# Fitting an antibody Fv to a Brevibacillus DUF3906 protein

This site on a DUF3906 family protein from Brevibacillus poses a problem of mixed chemistry. Its helix, strand and loop surfaces set a few hydrophobic side chains among many charged and polar ones, and a binder that displaces water from those polar groups has to offer them something in return.

Target sequence: MFLYKVEIVTVENESFAAIVLAESDEKAFSYAESQFRRQLLTPPAIKEISVVEKKYVEKGKGYILETR

Starting antibody Fv: VH: QVQLVQSGAEVKKPGASVKVSCKASGYTFTAYAIHWVRQAPGQGLEWMGTIFVSSGSTNYAQKFQGRVSMTRDTSTSTVYMELSSLRYEDTAVYYCARDLVVRRGNKLILLLNILAYWGQGTLVTVSS VL: QSVLTQPASVSGSPGQSITISCTGTSSDIGRYNSVSWYQQHPGKAPKLMIYEVSKRPSGVSSRFSGSKSGNTASLTISGLQAEDEADYYCFSETSSGINVFGGGTKLTVL

This is the structural model for those sequences.
């Protein structure tokens, strides 16, 4: 089980970061796409999905995401 | 080894529906989208639409809106394309195709509009 | 308009280079670096030859190369061989989120 940081880029070149728990890189694609659809009202068309980073799940692991 | 195996040829009458299957193997089925592309005899390739297997979300070419339905069955790793209200001009070979995944440095990247793996095609003939 | 224009046919002799054009608009080819090229022999499924303008998938000969300038993408085949005789299609995403093929080009090797 891994904690994934996944980047989703739309056809309009908007970038989104998705944080998902997944068993594998392929599952991370699956979960990130599903969360993108579920969490956006009118999700734009996706151009690419990238596994940027993964970590084994354990206490204290996480990602710092810049919000500015 | 990625394989996409499609159902056999079909003969249909005008006004009927056809449902073509595309069974996937050799990869994680839910991780990718499946595209449907058709080719009328002597003609070029025509993109019909895309199904994102994980969510079931679809995106259809405007020409087929209202007549096409793309679905999937994750228990059998199979995608379906159903085309209704068939016309003579719907006679074509129908292909399913899967996206390309590439590695760039330490990133694994799914390229959703690059048709890397193709099924063998299914001939649908519409005749009286 | 989201239609990609290709010449209906091109021809060349063995060993020569040929180029197939794919002209779109600022809403497709001119906007995105996603254009891909497919080779199709008679009775066969298409095969991916070039993706993201100029990249070759594993197993595709370096004789195949791609580029774009403005609203026109190009596929170049060098060292032309008899087995290169096929139909060639370009493919692109558009600003409307719909994908489109070019009309196709028949390559004849003389």
């Amino acid at each position: 089980m891994f904690l994934y940081k996944v980047e989703i880029v739309t056809v309009e070149n908007e970038s989104f970061a998705a944080i998902v728990l997944a068993e594998s890189d392929e599952k991370a694609f699956s979960y990130a796409e599903s969360q993108f659809r579920r969490q956006l009202l009118t999700p734009p068309a996706i151009k690419e999905i990238s596994v940027v980073e993964k970590k084994y799940v354990e206490k204290g692991k996480g990602y710092i995401l810049e919000t500015r | 080894q990625v394989q996409l195996v499609q159902s056999g040829a079909e003969v249909k009458k005008p006004g009927a529906s056809v449902k073509v299957s595309c069974k996937a193997s050799g990869y994680t089925f839910t991780a990718y989208a499946i595209h449907w592309v058709r080719q009328a005899p002597g003609q070029g390739l025509e993109w019909m639409g895309t199904i994102f297997v994980s969510s079931g979300s679809t995106n259809y070419a405007q020409k087929f809106q209202g007549r096409v339905s793309m679905t999937r069955d994750t228990s059998t790793s199979t995608v379906y394309m159903e085309l209704s209200s068939l016309r003579y001009e719907d006679t074509a070979v129908y292909y399913c195709a899967r996206d390309l995944v590439v590695r760039r440095g330490n990133k694994l990247i799914l390229l959703l509009n690059i048709l890397a793996y193709w099924g063998q095609g299914t001939l649908v003939t519409v005749s009286s | 308009q989201s239609v990609l224009t290709q010449p209906a046919s091109v021809s060349g002799s063995p060993g020569q280079s040929i180029t197939i054009s794919c002209t779109g608009t600022s809403s497709d080819i001119g906007r995105y670096n996603s254009v891909s090229w497919y080779q199709q022999h008679p009775g066969k499924a298409p095969k991916l030859m070039i993706y993201e303008v100029s990249k070759r998938p594993s197993g595709v000969s370096s004789r195949f190369s791609g580029s774009k300038s403005g609203n026109t993408a190009s596929l170049t085949i060098s060292g032309l061989q008899a087995e290169d005789e096929a139909d060639y299609y370009c493919f692109s995403e558009t600003s409307s989120g719909i994908n489109v093929f070019g009309g196709g080009t028949k390559l004849t090797v003389l």

All structures and outcomes here come from computation, not from binding measurements. The prefixes H: and L: mark the binder's heavy and light chains, and target residues carry no prefix. Numbering is sequential along each chain and follows no antibody scheme. Each mutant is built on and compared with the template, the best design so far.

## 1. H:L110E

H:Leu110, in CDR-H3, rests against Phe29 and Ile49, and its backbone hydrogen-bonds to that of Ile49. With glutamate here, predicted affinity decreases sharply, and the template stays. The mutant cannot be placed reliably on the target. A likely reason is the cost of burying a carboxylate between hydrophobic side chains that offer it no partner.

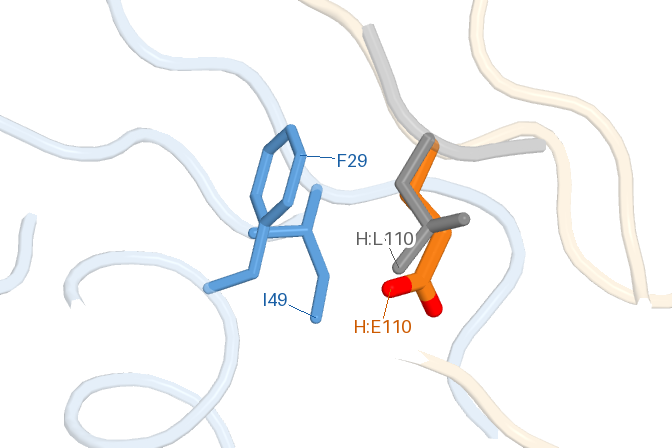
H:L110E laid onto the template's pose, with the old side chain in gray, the new one in orange, and target residues Phe29 and Ile49 in blue. Dashes in these pictures mark polar contacts in a single prediction; the description keeps to bonds found in a majority of the models.

## 2. H:S55T and H:L108T

H:Ser55, in CDR-H2, hydrogen-bonds to Glu33 through backbone and side chain and leans on Arg37. H:Leu108, in CDR-H3, contacts Asp25 and Phe29 and pairs with the backbone of Val51.

The mutant underperforms in silico and is dropped. H:Thr108 keeps Phe29 and Val51 but loses Asp25. H:Thr55 only grazes Arg37, and neighboring H:Ser54 loses its hydrogen bonds to Ser30 and Ser34. Either a disturbed polar network or reduced packing could be responsible.

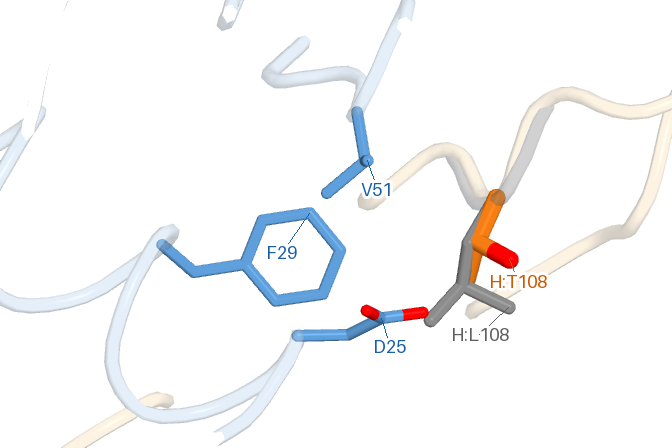
H:L108T with Asp25, Phe29 and Val51.

## 3. H:Y27F

H:Tyr27, in CDR-H1, makes only glancing contact with Glu26. Predicted affinity is essentially unchanged, so the template keeps tyrosine. Phenylalanine brushes Glu26 in the same way, while H:Leu112 gains contact with Glu48. The tyrosine hydroxyl appears to contribute little.

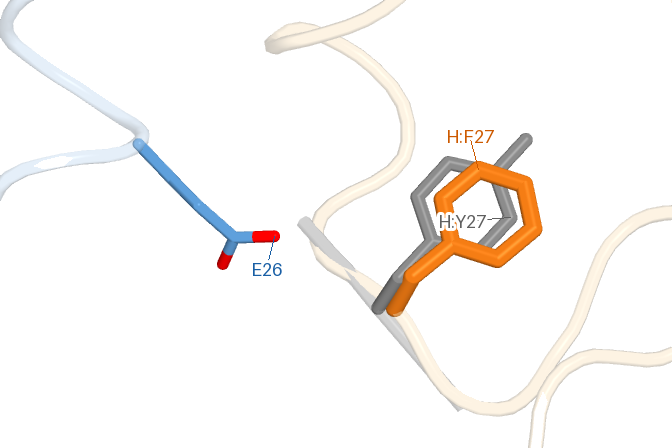
H:Y27F beside Glu26.

## 4. H:L108Q

This time H:Leu108, which lies against Asp25 and Phe29 and bonds to the Val51 backbone, changes alone. Glutamine is predicted to diminish binding greatly, and leucine stays. No dependable model of the complex emerges. A polar amide is probably a poor partner for the Phe29 ring, a reading that also fits the threonine in mutant 2.

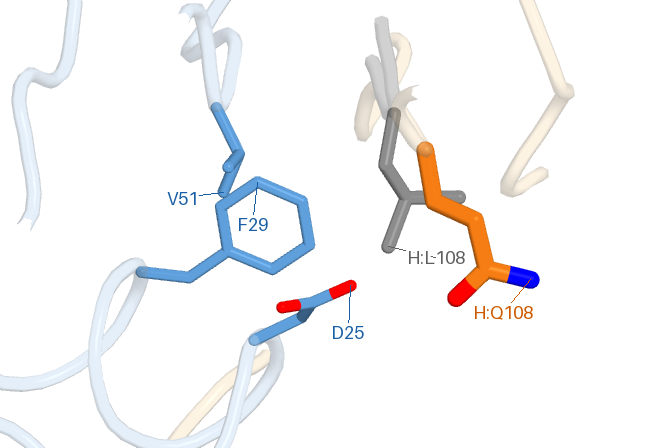
H:L108Q laid onto the template's pose, with Asp25, Phe29 and Val51.

## 5. H:T28R and L:E93M

H:Thr28, in CDR-H1, touches Glu26 and Lys27 and hydrogen-bonds to Glu26 through backbone and side chain. L:Glu93, in CDR-L3, lies against Lys47.

The pair comes out behind in the prediction, and neither change is kept. H:Arg28 forms a salt bridge with Glu26 but brings its positive charge close to Lys27. L:Met93 retains Lys47 and adds Val11. Meanwhile, H:Ser54 loses a hydrogen bond to Ser30, and H:Ser55 its backbone bond to Glu33. Repulsion and these losses may outweigh the gains, though the effects of the two changes cannot be separated.

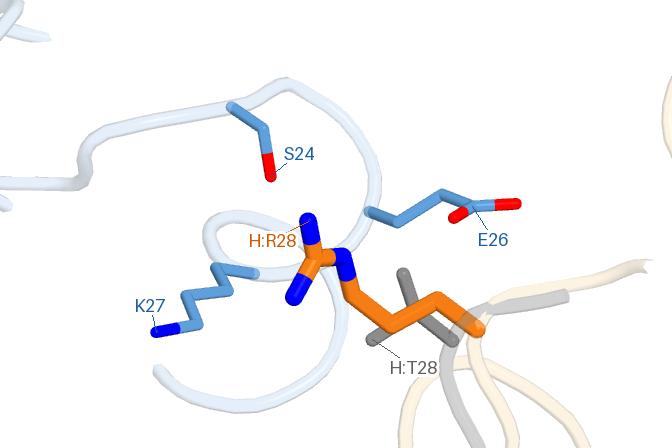
H:T28R with Ser24, Glu26 and Lys27.

## 6. H:Y32R

H:Tyr32, in CDR-H1, sits against Glu26 and hydrogen-bonds to it. The arginine mutant underperforms badly in silico and is discarded. Its placement on the target is too uncertain to read contacts from. Although arginine complements the charge of Glu26, it presumably cannot reproduce the fit of a rigid ring that holds a hydroxyl in position.

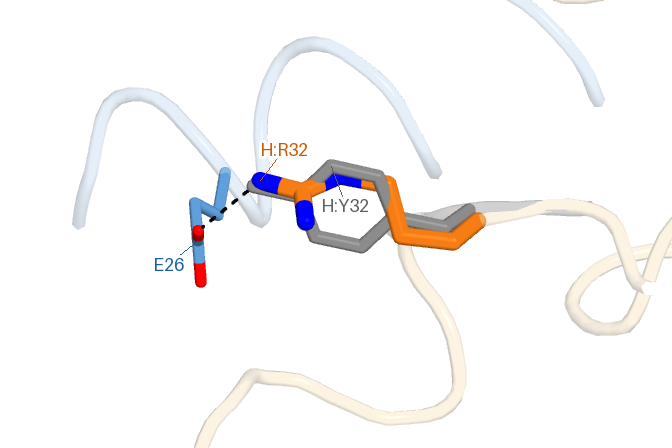
H:Y32R beside Glu26.

## 7. H:L110A and L:S95R

H:Leu110 covers Phe29 and Ile49, whereas L:Ser95, in CDR-L3, scarcely reaches Glu12. Predicted affinity decreases steeply, and the template stands. The prediction settles on no trustworthy binding arrangement. Loss of the leucine's hydrophobic bulk would explain both this result and mutant 1, but the new arginine may contribute too.

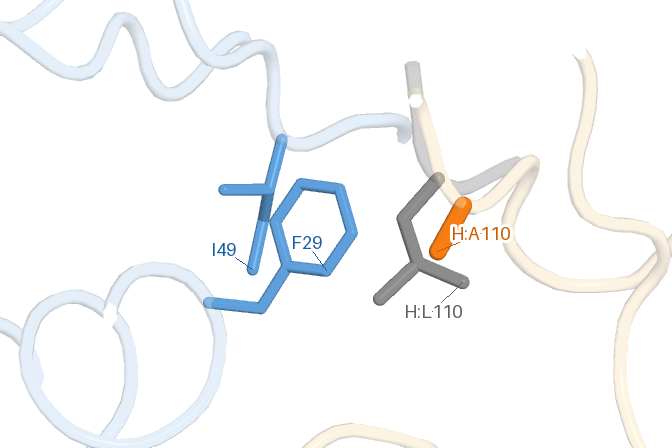
H:L110A laid onto the template's pose, with Phe29 and Ile49.

## 8. H:L112I

H:Leu112, in CDR-H3, contacts Ile46, Lys47 and Ile49 and shares a backbone hydrogen bond with Lys47. Isoleucine is predicted to boost binding strongly, and this mutant becomes the template.

H:Ile112 keeps Ile46, Lys47 and the backbone bond but loses the packing against Ile49, so the contacts do not explain the gain. One possibility is that a β-branched side chain favors the extended backbone needed for pairing with the target strand.

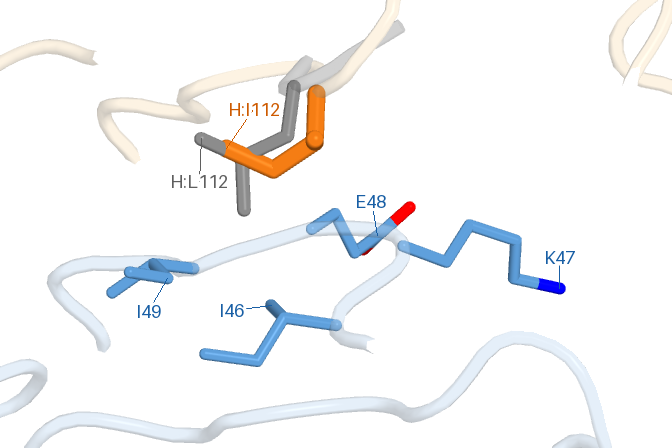
H:L112I with Ile46, Lys47, Glu48 and Ile49.

## 9. H:I109K

H:Ile109, in CDR-H3, rests on Glu48. The lysine mutant comes out far behind in the prediction and is not carried forward. H:Lys109 merely skims Phe29, Glu48, Ile49 and Ser50 and forms no salt bridge. Its long, flexible chain may give up the packing and strand preference of a β-branched residue without gaining a charge pair.

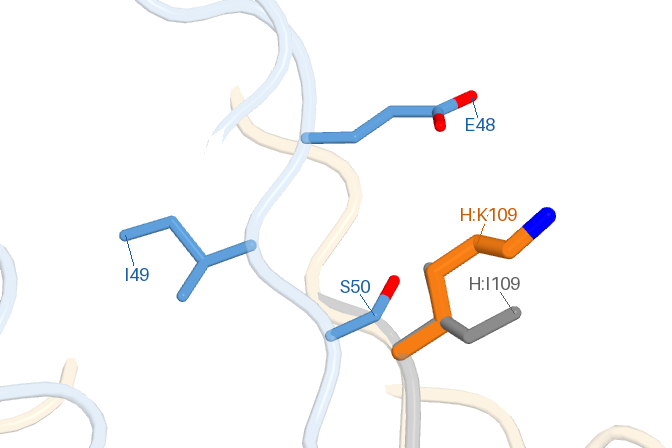
H:I109K with Glu48, Ile49 and Ser50.

## 10. H:S54L

H:Ser54, in CDR-H2, nestles against Ser30 and hydrogen-bonds to its backbone and side chain, as well as to Ser34. Leucine brings a large decrease in predicted affinity, so serine remains. H:Leu54 still touches Ser30 but makes none of those bonds, and H:Ser55 loses its backbone bond to Glu33 and its contact with Arg37. This polar helix face seems to need a small hydroxyl-bearing partner.

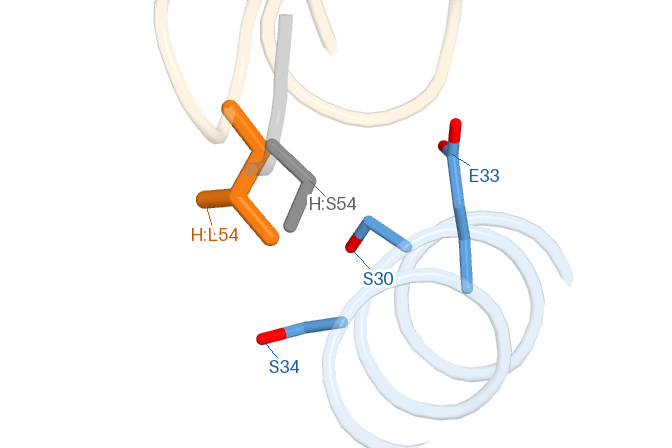
H:S54L with Ser30, Glu33 and Ser34.

## 11. H:I109T and L:S96G

H:Ile109 lies against Glu48, while L:Ser96, in CDR-L3, has no consistent target contact. The mutant outperforms the template in silico, and both changes are carried forward.

H:Thr109 keeps the Glu48 contact and adds a hydrogen bond to Ser50. L:Gly96 lightly brushes Val11, Glu12 and Ala45. Salt bridges also appear from H:Arg104 to Glu48 and from H:Lys107 to Glu7. Unlike lysine, threonine preserves β-branching while adding a hydroxyl, which plausibly suits this polar strand face, although neither change is tested alone.

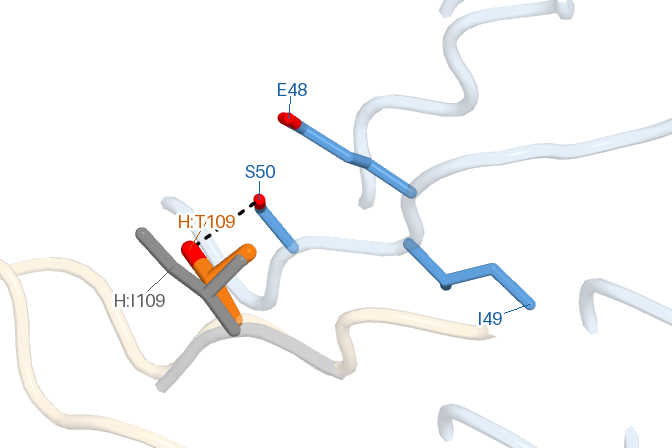
H:I109T with Glu48, Ile49 and Ser50.

## 12. H:L100P

H:Leu100, early in CDR-H3, makes no lasting contact with the target. The mutant comes out about level in the prediction, and leucine is retained. Proline also stays clear of the target. L:Tyr32 gains a hydrogen bond to Glu12, while H:Leu111 loses its packing with Glu48 and L:Glu93 with Lys47. These shifts may roughly cancel.

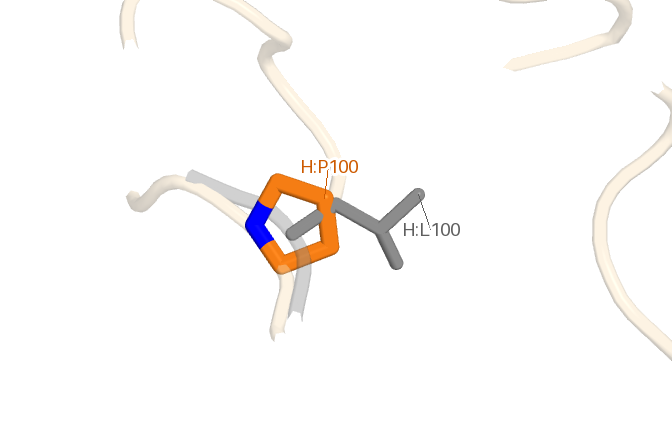
H:L100P, with no target residue near enough to draw.

## 13. H:L111G

H:Leu111, in CDR-H3, leans on Glu48 in the current template. Glycine is predicted to diminish binding severely and is not adopted. The mutant yields no reliable bound structure. Besides removing side-chain packing, glycine probably loosens the backbone between H:Leu110 and H:Ile112, both of which pair with the target strand.

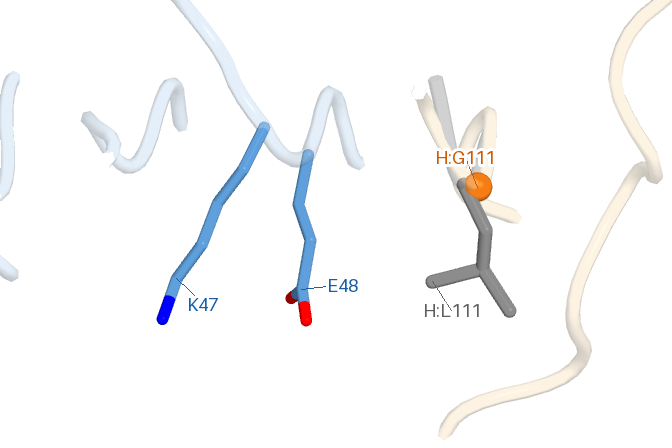
H:L111G laid onto the template's pose, with Lys47 and Glu48.

## 14. L:R31K and L:Y32N

In CDR-L1, L:Arg31 forms a salt bridge with Glu12, and L:Tyr32 at this stage only grazes Val11 and Glu12. Predicted affinity holds roughly steady, and the template is unchanged. Neither new residue keeps a persistent target contact, which suggests that this edge of the interface contributes little.

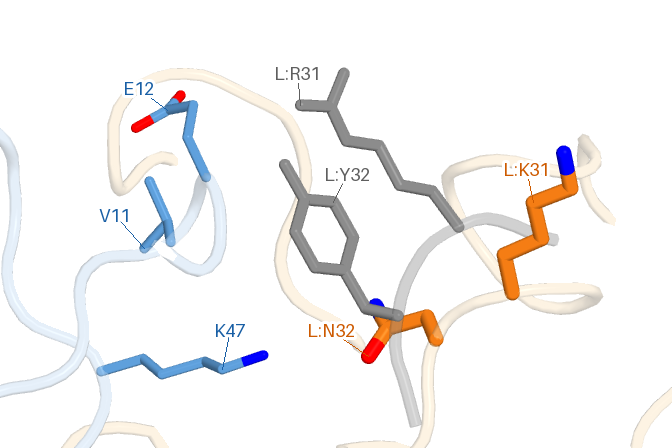
L:R31K and L:Y32N with Val11, Glu12 and Lys47.

## 15. L:R31K

L:Arg31, the salt-bridge partner of Glu12, now changes alone. The mutant performs about as well as the template in silico, and arginine stays. Lysine keeps the positive charge but again fails to engage the target. The bridge appears dispensable, perhaps because water competes well for charges at the rim of an interface.

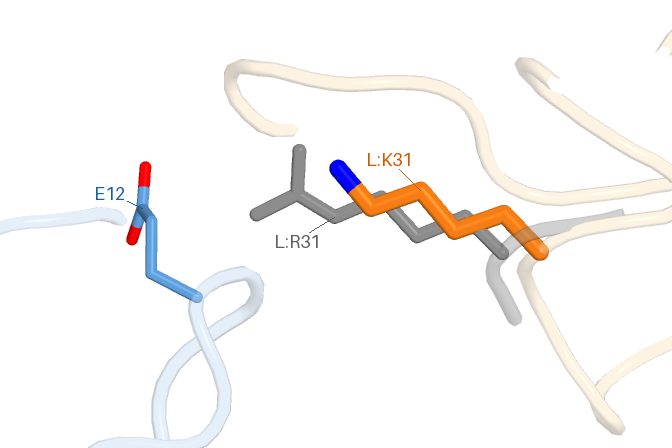
L:R31K beside Glu12.

## 16. H:I112W

H:Ile112 contacts Ile46 and Lys47 and pairs with the Lys47 backbone. With tryptophan, the design underperforms by a wide margin in silico, so isoleucine remains.

H:Trp112 keeps the backbone bond and touches Glu33, Ile46 and Ile49. However, H:Phe52 loses contact with Glu33, and H:Ser55 loses both its backbone bond to Glu33 and its packing against Arg37. The large indole probably crowds CDR-H2 away from the helix, where leucine and isoleucine leave it room.

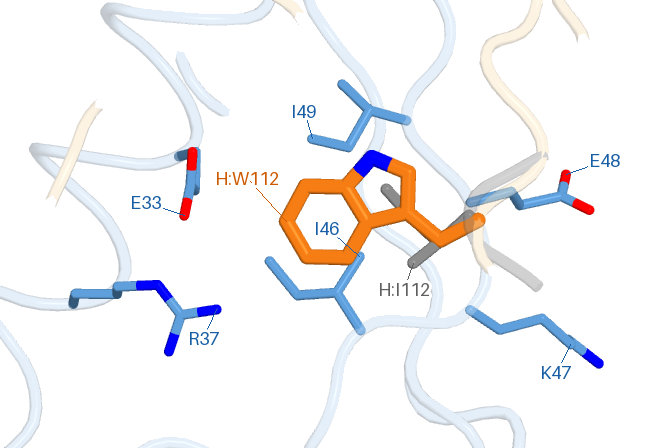
H:I112W with Glu33, Arg37, Ile46, Lys47, Glu48 and Ile49.

## 17. H:D99G

H:Asp99, at the base of CDR-H3, has no stable contact with the target. Predicted affinity increases with glycine, and the mutant becomes the template.

H:Gly99 does not engage the target either. Elsewhere, H:Ala31 gains packing with Phe29 and H:Ile112 with Ile49, and L:Tyr32 hydrogen-bonds to Glu12. H:Val101 loses its packing with Phe29, and H:Leu110 with Ile49. These exchanges give no clear explanation. Glycine may let the loop settle differently, or removing a negative charge may help near an acidic surface.

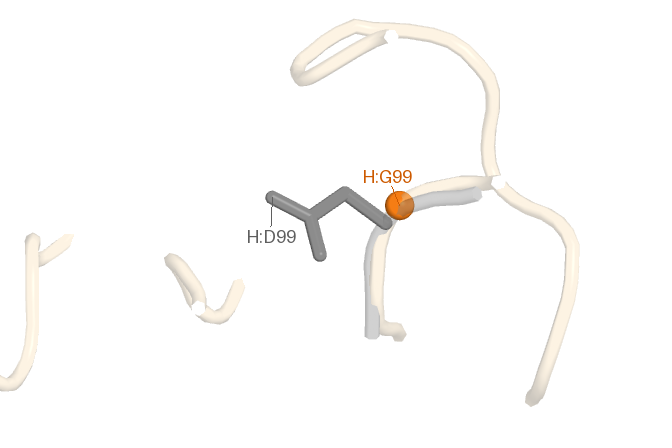
H:D99G, with no target residue near enough to draw.

## The resulting design

The best design is mutant 17, which carries H:D99G, H:I109T, H:L112I and L:S96G. It comes out far ahead of the starting Fv in the prediction, and its interface is modelled with confidence.

Final sequence: VH: QVQLVQSGAEVKKPGASVKVSCKASGYTFTAYAIHWVRQAPGQGLEWMGTIFVSSGSTNYAQKFQGRVSMTRDTSTSTVYMELSSLRYEDTAVYYCARGLVVRRGNKLTLLINILAYWGQGTLVTVSS VL: QSVLTQPASVSGSPGQSITISCTGTSSDIGRYNSVSWYQQHPGKAPKLMIYEVSKRPSGVSSRFSGSKSGNTASLTISGLQAEDEADYYCFSETSGGINVFGGGTKLTVL

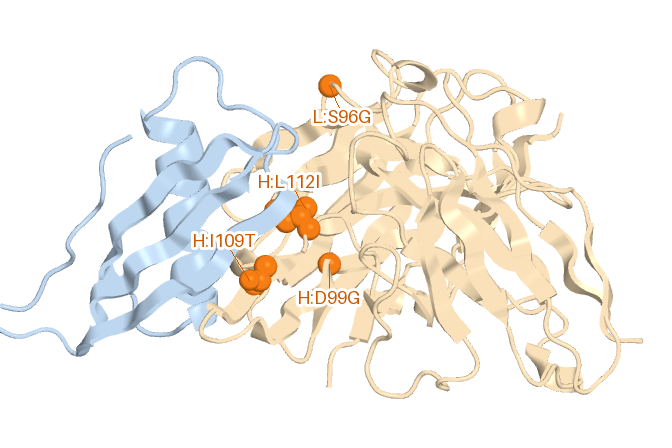
The whole final complex, with the target in pale blue, the binder in pale orange, and side chains that differ from the start as orange spheres.

## What this target wants from a binder

The predictions favor a CDR-H3 that runs alongside the target strand, with the backbones of H:Leu108, H:Leu110 and H:Ile112 bonded to Val51, Ile49 and Lys47, respectively. These positions do best with medium-sized hydrophobic side chains: the leucines cover Phe29, and isoleucine is preferred to leucine or tryptophan beside Ile46. Between them, H:Leu111 packs against Glu48, and a β-branched residue appears to suit H:109, where threonine can also bond to Ser50. Glycine is favored over aspartate at H:99, apparently through an indirect effect.

Along the helix, the predictions favor well-placed hydroxyl groups: H:Thr28 and H:Tyr32 for Glu26, H:Ser54 for Ser30 and Ser34, and H:Ser55 for Glu33. The evidence is firmest for H:Tyr32 and H:Ser54, each changed alone. The CDR-L1 contacts near Glu12 can be lost at little predicted cost.

The models argue against polar or very small replacements for the leucines over Phe29, glycine within the paired strand, and bulk that disturbs CDR-H2. They also give no support for adding a positive residue simply because a glutamate is near, especially when it replaces a side chain that already fits.